# Nanobody substitutions against archaeal ribosomal protein eS24

The target is the archaeal small ribosomal subunit protein eS24: MELEIIKKKENPLLHRMEIEFVVRHPKERTPSRNEVRNLIGKNMGAEVERVIIDRMRTTFGMQLVKGYCKIYENVDFAKKIEPDFILIRHGLKEKKGE

The starting nanobody, numbered sequentially along its chain, is: QVQLQESGGGLVQAGGSLRLSCAASGRLSPNFTMGWFRQAPGKEREFVAAVRLSDGSTYYADSVKGRFTISRDNAKNTVFLQMNSLKPEDTAVYYCAGMNFGLLSPNPLAYSYWGKGTQVTVSS

All structures and outcomes here come from a structure prediction model and its scoring of the interface, and none has been confirmed by experiment.

## CDR3 at target E10

Trial 1 changes N to R at position 100 in the binder's CDR3, where the asparagine hydrogen-bonds to target E10 and packs against it. The modelled interface improves greatly, and this variant becomes the parent, the design that later trials build on. R100 keeps the packing and forms a salt bridge with E10. Pairing a full positive charge with the carboxylate is the likely gain.

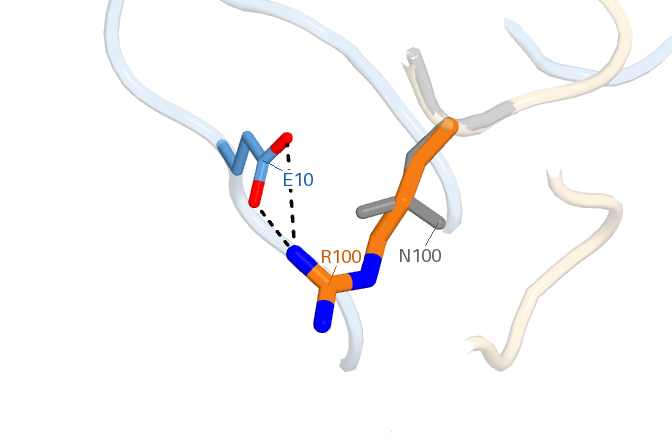
N to R at position 100 beside target E10, with the old side chain gray, the new one orange and target residues blue. The close-ups each come from a single predicted structure, whose polar contacts are dashed; some don't hold up in repeat predictions, and the text doesn't count them.

## CDR3 and the target surface from E10 to M17

Trial 2 makes F to S at position 101, L to R at 104, Y to S at 111 and S to G at 112. Binder F101 lies against target E10, N11, P12, H15, R16, M17 and E73, and its backbone hydrogen-bonds to R50. Binder L104 and Y111 bond through their backbones to target G45 and K8, while S112 only grazes K8, E10 and M17. The variant scores far below the parent. The model cannot place it reliably, so there are no new contacts to interpret, though losing the large phenyl ring is a plausible cause.

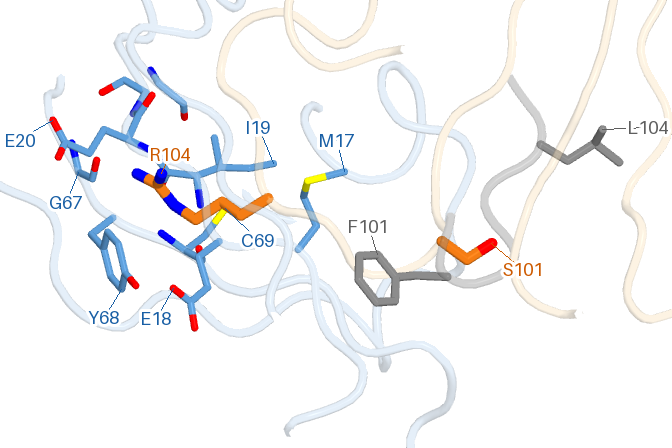
F to S at 101 and L to R at 104, overlaid on the parent's pose, with target residues including M17, I19 and F21.

Trial 3 puts hydrophobic residues at three of the same sites, with F to I at position 101, L to Y at 104 and Y to L at 111. Predicted binding is much weaker, again with no dependable pose. Branched isoleucine may be a poor replacement for a flat ring, but the other substitutions could also be responsible.

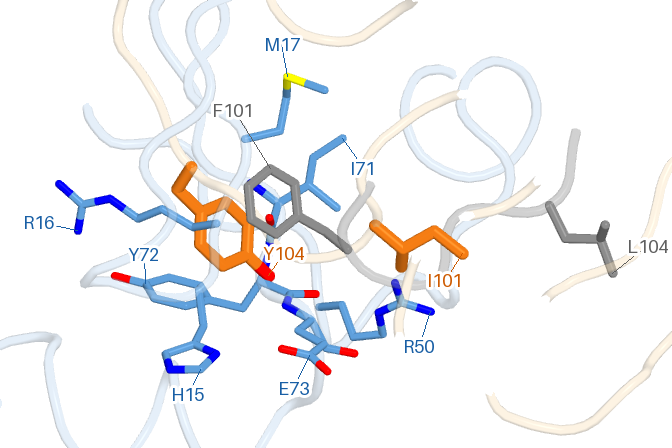
F to I at 101 and L to Y at 104, overlaid on the parent's pose near target H15, R16, M17 and E73.

Trial 4 is F to Y at position 101 alone, adding a hydroxyl to the ring that sits among target P12, H15 and M17. It comes out far behind in the prediction. Y101 keeps most of the contacts but loses target N11 and P12. The site probably fits phenylalanine closely, with little room or no good partner for a hydroxyl.

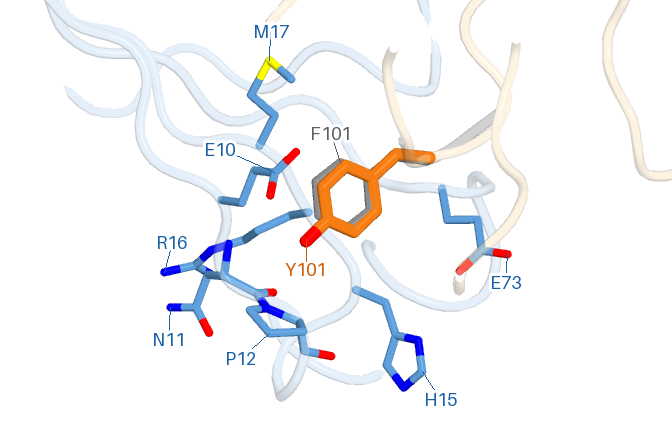
F to Y at 101 among target E10, N11, P12, H15, R16, M17 and E73.

Trial 5 combines P to Y at position 30, F to S at 101 and S to Q at 105. Alongside F101, binder P30 in CDR1 rests on target P12, while S105 touches target M44 and bonds to the backbone of N43. This is a far poorer predicted binder, and its placement is uncertain. Removing both residues that cover target P12 may contribute.

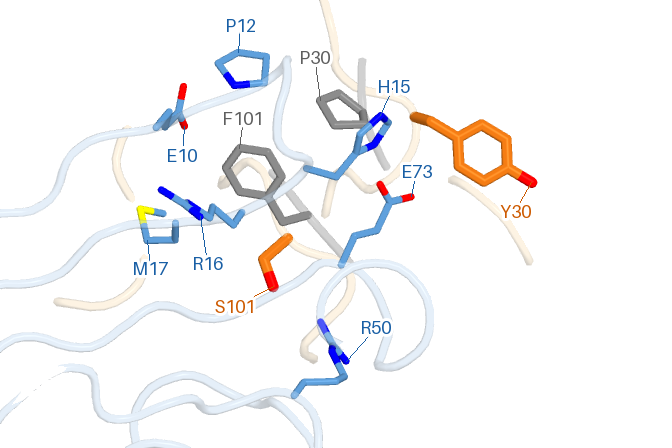
F to S at 101 and P to Y at 30, overlaid on the parent's pose near target P12, H15 and E73.

## CDR3 from target N43 and M44 across to K8

Trial 6 makes G to Q at position 102, S to T at 105 and A to H at 110. Binder G102 brushes target G45 and R50, and both S105 and A110 contact target M44. The modelled interface deteriorates sharply, leaving no trustworthy pose even with F101 intact. The loop may need glycine's flexibility, or histidine may fit badly against the methionine.

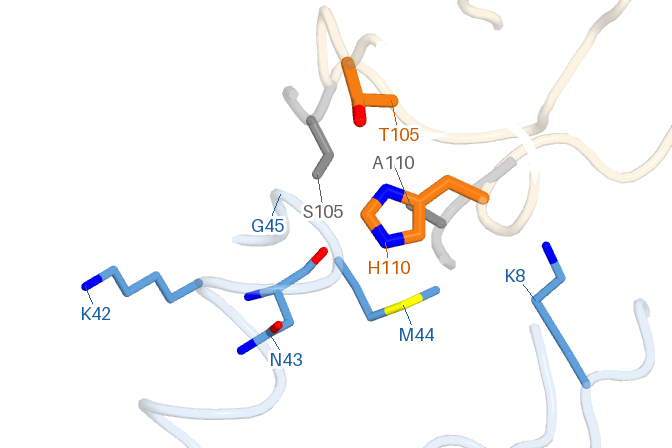
A to H at 110 and S to T at 105 near target K8, N43, M44 and G45.

Trial 7 brings F to A at position 101, G to L at 102 and A to L at 110, replacing the ring on target M17 and the small residues beside target R50 and M44. It scores far below the parent and cannot be positioned with confidence. Extra hydrophobic bulk elsewhere apparently does not make up for the missing ring, and it may cause crowding of its own.

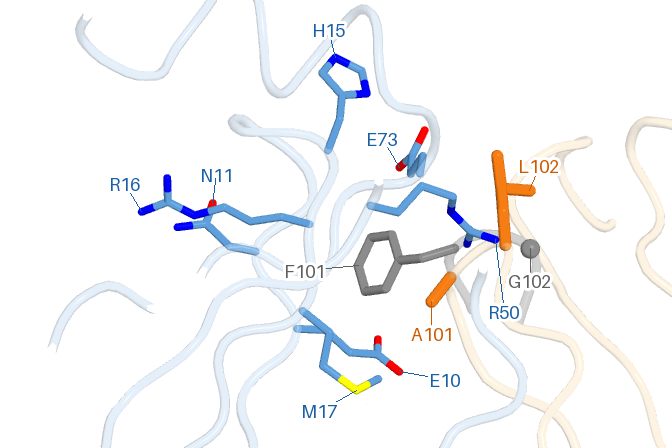
F to A at 101 and G to L at 102 near target H15, M17, R50 and E73.

Trial 8 makes R to P at position 100, F to Y at 101, L to E at 103 and L to Y at 109. Beyond the salt bridge and the ring, this affects L103, loosely touching target M17, M44, I71 and their neighbors, and L109, which packs on target I5 and bonds through its backbone to K8. Predicted binding is much weaker. The nanobody adopts a different pose, with P100 on target V48 and E49, Y101 and E103 at N34, and Y109 on M1 and E35. The original site probably no longer suits the loop.

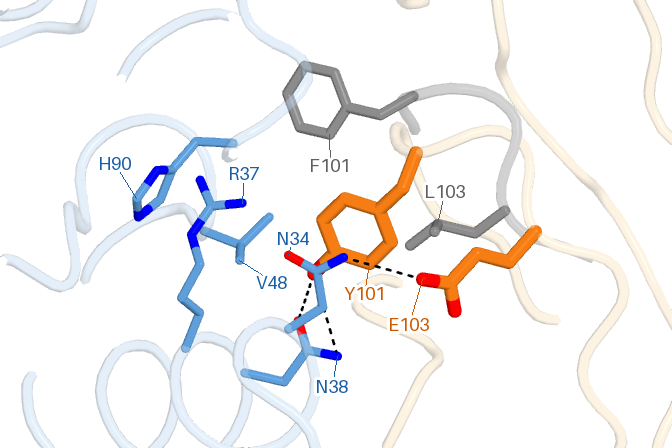
F to Y at 101 and L to E at 103, with the parent overlaid on the variant's pose, near target N34, R37 and N38.

Trial 9 makes S to T at position 105, N to Y at 107 and L to I at 109. Binder S105 and N107 both hydrogen-bond to target N43, and L109 lies on target I5. The variant scores about level with the parent, which stays. T105 preserves the serine's contacts, while Y107 adds packing on target I5, N43 and M44 and a bond to the backbone of L3. However, the backbone bonds from binder positions 109 and 111 to target K8 disappear, so gains and losses may cancel.

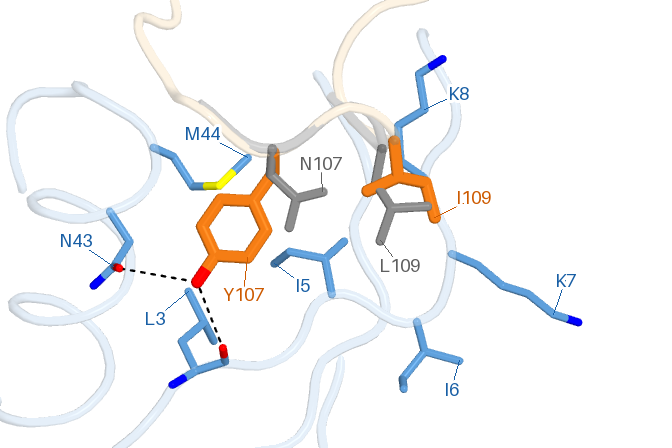
L to I at 109 and N to Y at 107, with the parent overlaid, near target L3, I5, K8, N43 and M44.

Trial 10 makes R to N at position 100, P to S at 106 and N to G at 107. Binder R100 pairs with target E10, P106 has no consistent contact, and N107 bonds to target N43. The variant falls far behind in the prediction. The salt bridge and the N107 bond are gone, and F101 shifts from target E10 and N11 toward I71 and Y72. Given trial 1, losing the arginine likely explains much of this.

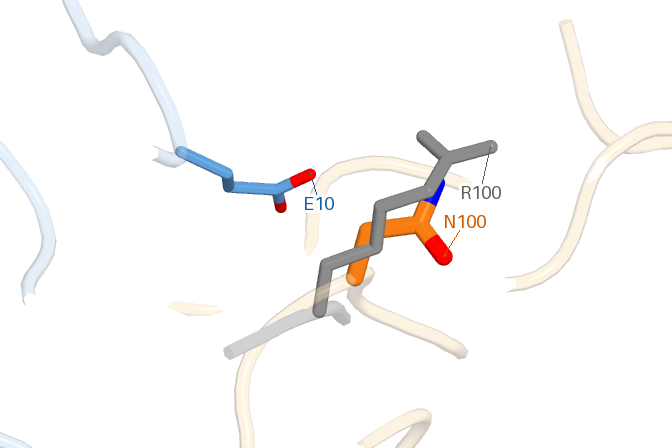
R to N at 100 beside target E10, with the parent overlaid on the variant's pose.

Trial 11 makes L to A at position 103, A to N at 110 and Y to R at 111. These residues respectively skim target M17 and I71, pack on M44, and bond through the backbone to K8. The result is a much poorer predicted binder with no reliable pose. Shrinking the leucine and putting a polar amide against methionine could both undermine hydrophobic packing.

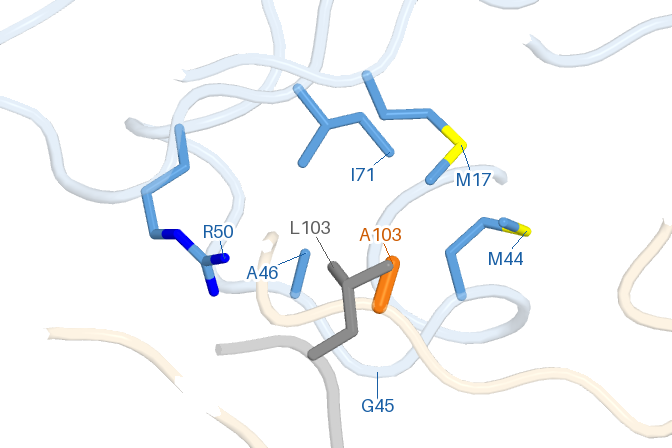
L to A at 103 near target M17, M44, A46 and I71.

Trial 12 makes F to M at position 101, L to E at 109 and Y to W at 113. Besides the ring on target M17 and the leucine on I5, it replaces a tyrosine that packs on and hydrogen-bonds to target E10. The modelled interface deteriorates severely, and the pose is unresolved. Flexible methionine may not reproduce the ring's fit, though its effect is not isolated.

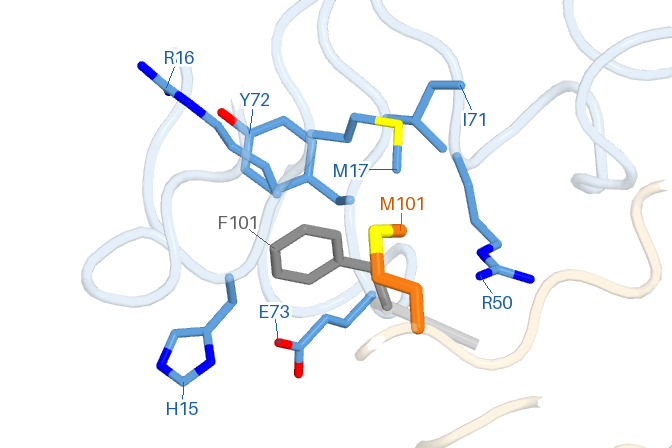
F to M at 101 near target H15, R16, M17 and E73.

Trial 13 makes N to Y at position 107, L to E at 109 and A to I at 110, where the old residues contact target N43, I5 and M44 respectively. Predicted binding is stronger, and this becomes the parent. Y107 covers target L3, I5, N43 and M44 and bonds to the L3 backbone. E109 keeps the leucine's contacts, and I110 reaches beyond M44 to target K8, M17 and I19. Fuller coverage of this hydrophobic patch probably helps, although no substitution can be credited alone.

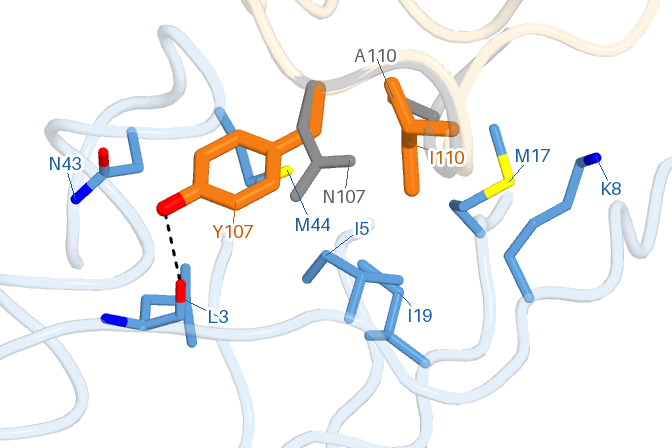
A to I at 110 and N to Y at 107, with the parent overlaid, against target L3, I5, M17, I19 and M44.

Trial 14 makes S to G at position 105, Y to F at 107, S to T at 112 and Y to R at 113. Binder S105 and Y107 bond to the backbones of target N43 and L3, while S112 and Y113 bond to target E10. The variant scores far below the parent. F107 still packs, but both bonds to the target backbone vanish, and I110 loses target K8 and I19. T112 keeps its bond and R113 gains a salt bridge to E10, which apparently cannot offset the lost hydroxyls and looser packing.

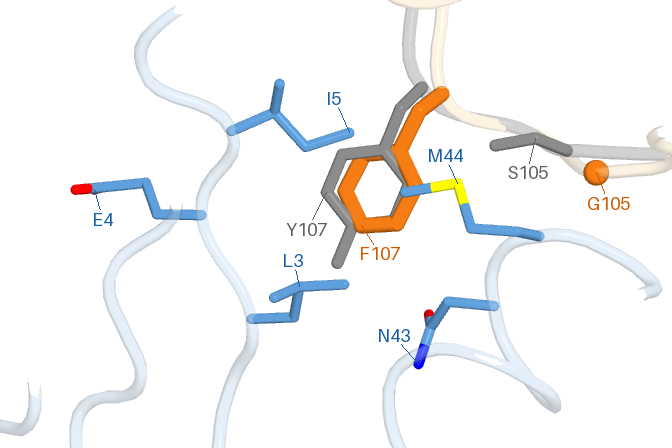
Y to F at 107 and S to G at 105 near target L3, I5, N43 and M44.

## CDR1, CDR3 and the area around target E73

Trial 15 makes S to G at position 29, N to R at 31, S to T at 105 and P to E at 108. Binder N31 packs on and bonds to target E73, S105 engages target N43 and M44, and the other two have no lasting contact. The variant comes out ahead in the prediction and becomes the parent. R31 packs on E73 and bonds to its backbone, despite sitting near the like charge of target R50. T105 keeps the serine's contacts, while G29 and E108 stay off the target. Binder P30 also gains target E73, F101 regains N11, and Y107 bonds to N43. The loops may simply seat better, but the contacts do not single out a cause.

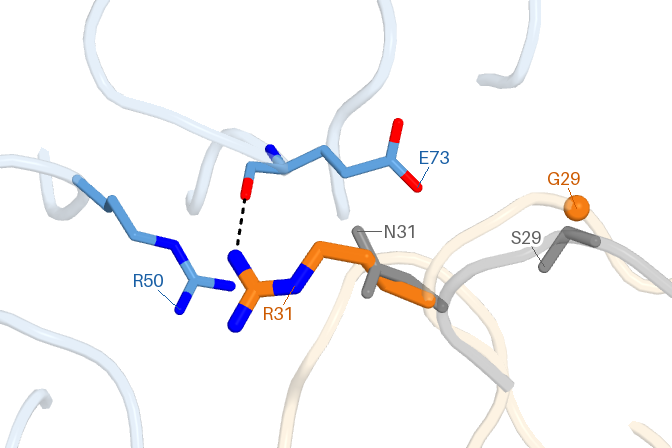
N to R at 31 and S to G at 29, with target R50 and E73.

Trial 16 makes F to Y at position 101, L to M at 103 and S to V at 112. Next to the F101 ring, binder L103 packs on target M17 and I71, and S112 hydrogen-bonds to target K8 and E10. Predicted binding is far weaker. As in trial 4, Y101 loses target N11 and P12, which again suggests a poor fit. V112 cannot make the serine's bonds, and R100 loses packing on E10. New contacts from M103 to target M44 and from R31 to target E47 do not compensate.

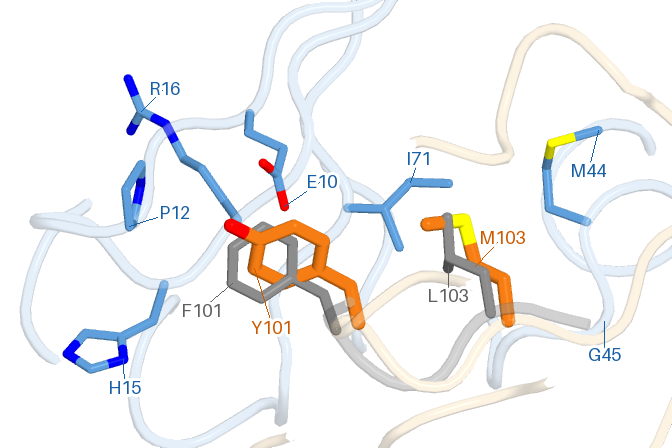
F to Y at 101 and L to M at 103 near target P12, H15, M44 and I71.

Trial 17 makes F to Q at position 101, L to Y at 104, Y to N at 107 and Y to W at 111. This removes the rings lying on target M17 and I5, and alters residues whose backbones bond to target M44, G45 and K8. The variant scores far below the parent, with no credible pose. Exchanging two well-packed rings for polar amides is a likely reason.

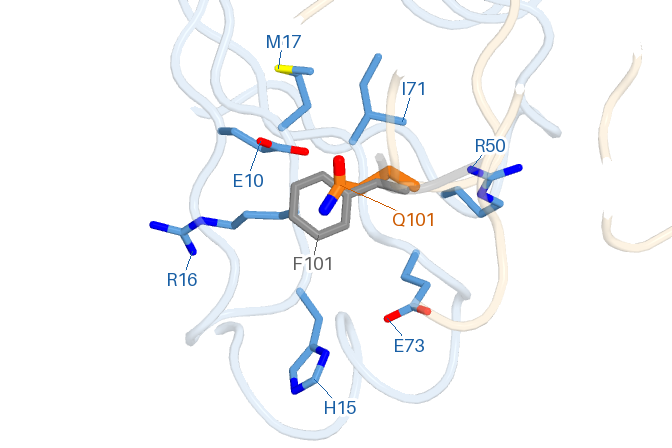
F to Q at 101 near target E10, H15, R16, M17 and E73.

## The whole interface

The best design comes from trial 15 and carries the substitutions of trials 1, 13 and 15. It scores far above the starting nanobody, with a confidently modelled interface: QVQLQESGGGLVQAGGSLRLSCAASGRLGPRFTMGWFRQAPGKEREFVAAVRLSDGSTYYADSVKGRFTISRDNAKNTVFLQMNSLKPEDTAVYYCAGMRFGLLTPYEEIYSYWGKGTQVTVSS

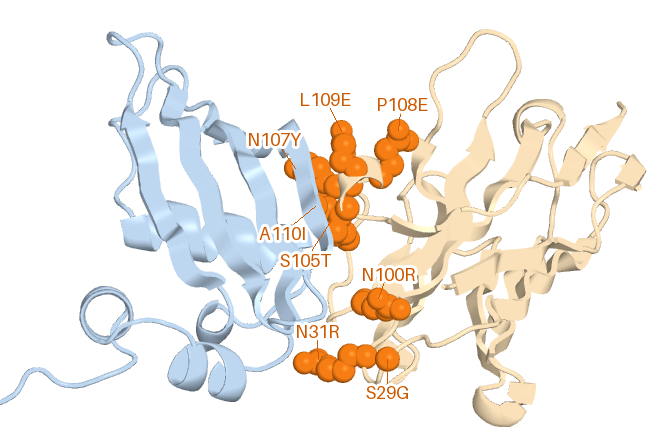
The final complex, with the target pale blue, the binder pale orange and side chains that differ from the start as orange spheres.

The predictions favor an interface carried mainly by CDR3. The clearest preferences, each tested alone, are arginine at binder position 100 to pair with target E10 and phenylalanine at 101 against target P12, H15, R16 and M17.

Evidence from combined substitutions favors tyrosine at 107 and isoleucine at 110 over the patch formed by target L3, I5, I19 and M44. It also supports a small hydroxyl side chain at 105 for the target N43 backbone, serine at 112 and tyrosine at 113 for target E10, and possibly arginine at 31 beside target E73. Binder G102, L103, L104 and Y111 are best retained, though none was tested separately.

The predictions argue against replacing F101, even with tyrosine, and against giving up the R100 salt bridge. More tentatively, they disfavor polar side chains at 110, stripping hydroxyls that bond to the target, and disturbing the backbone bonds to target K8 and G45.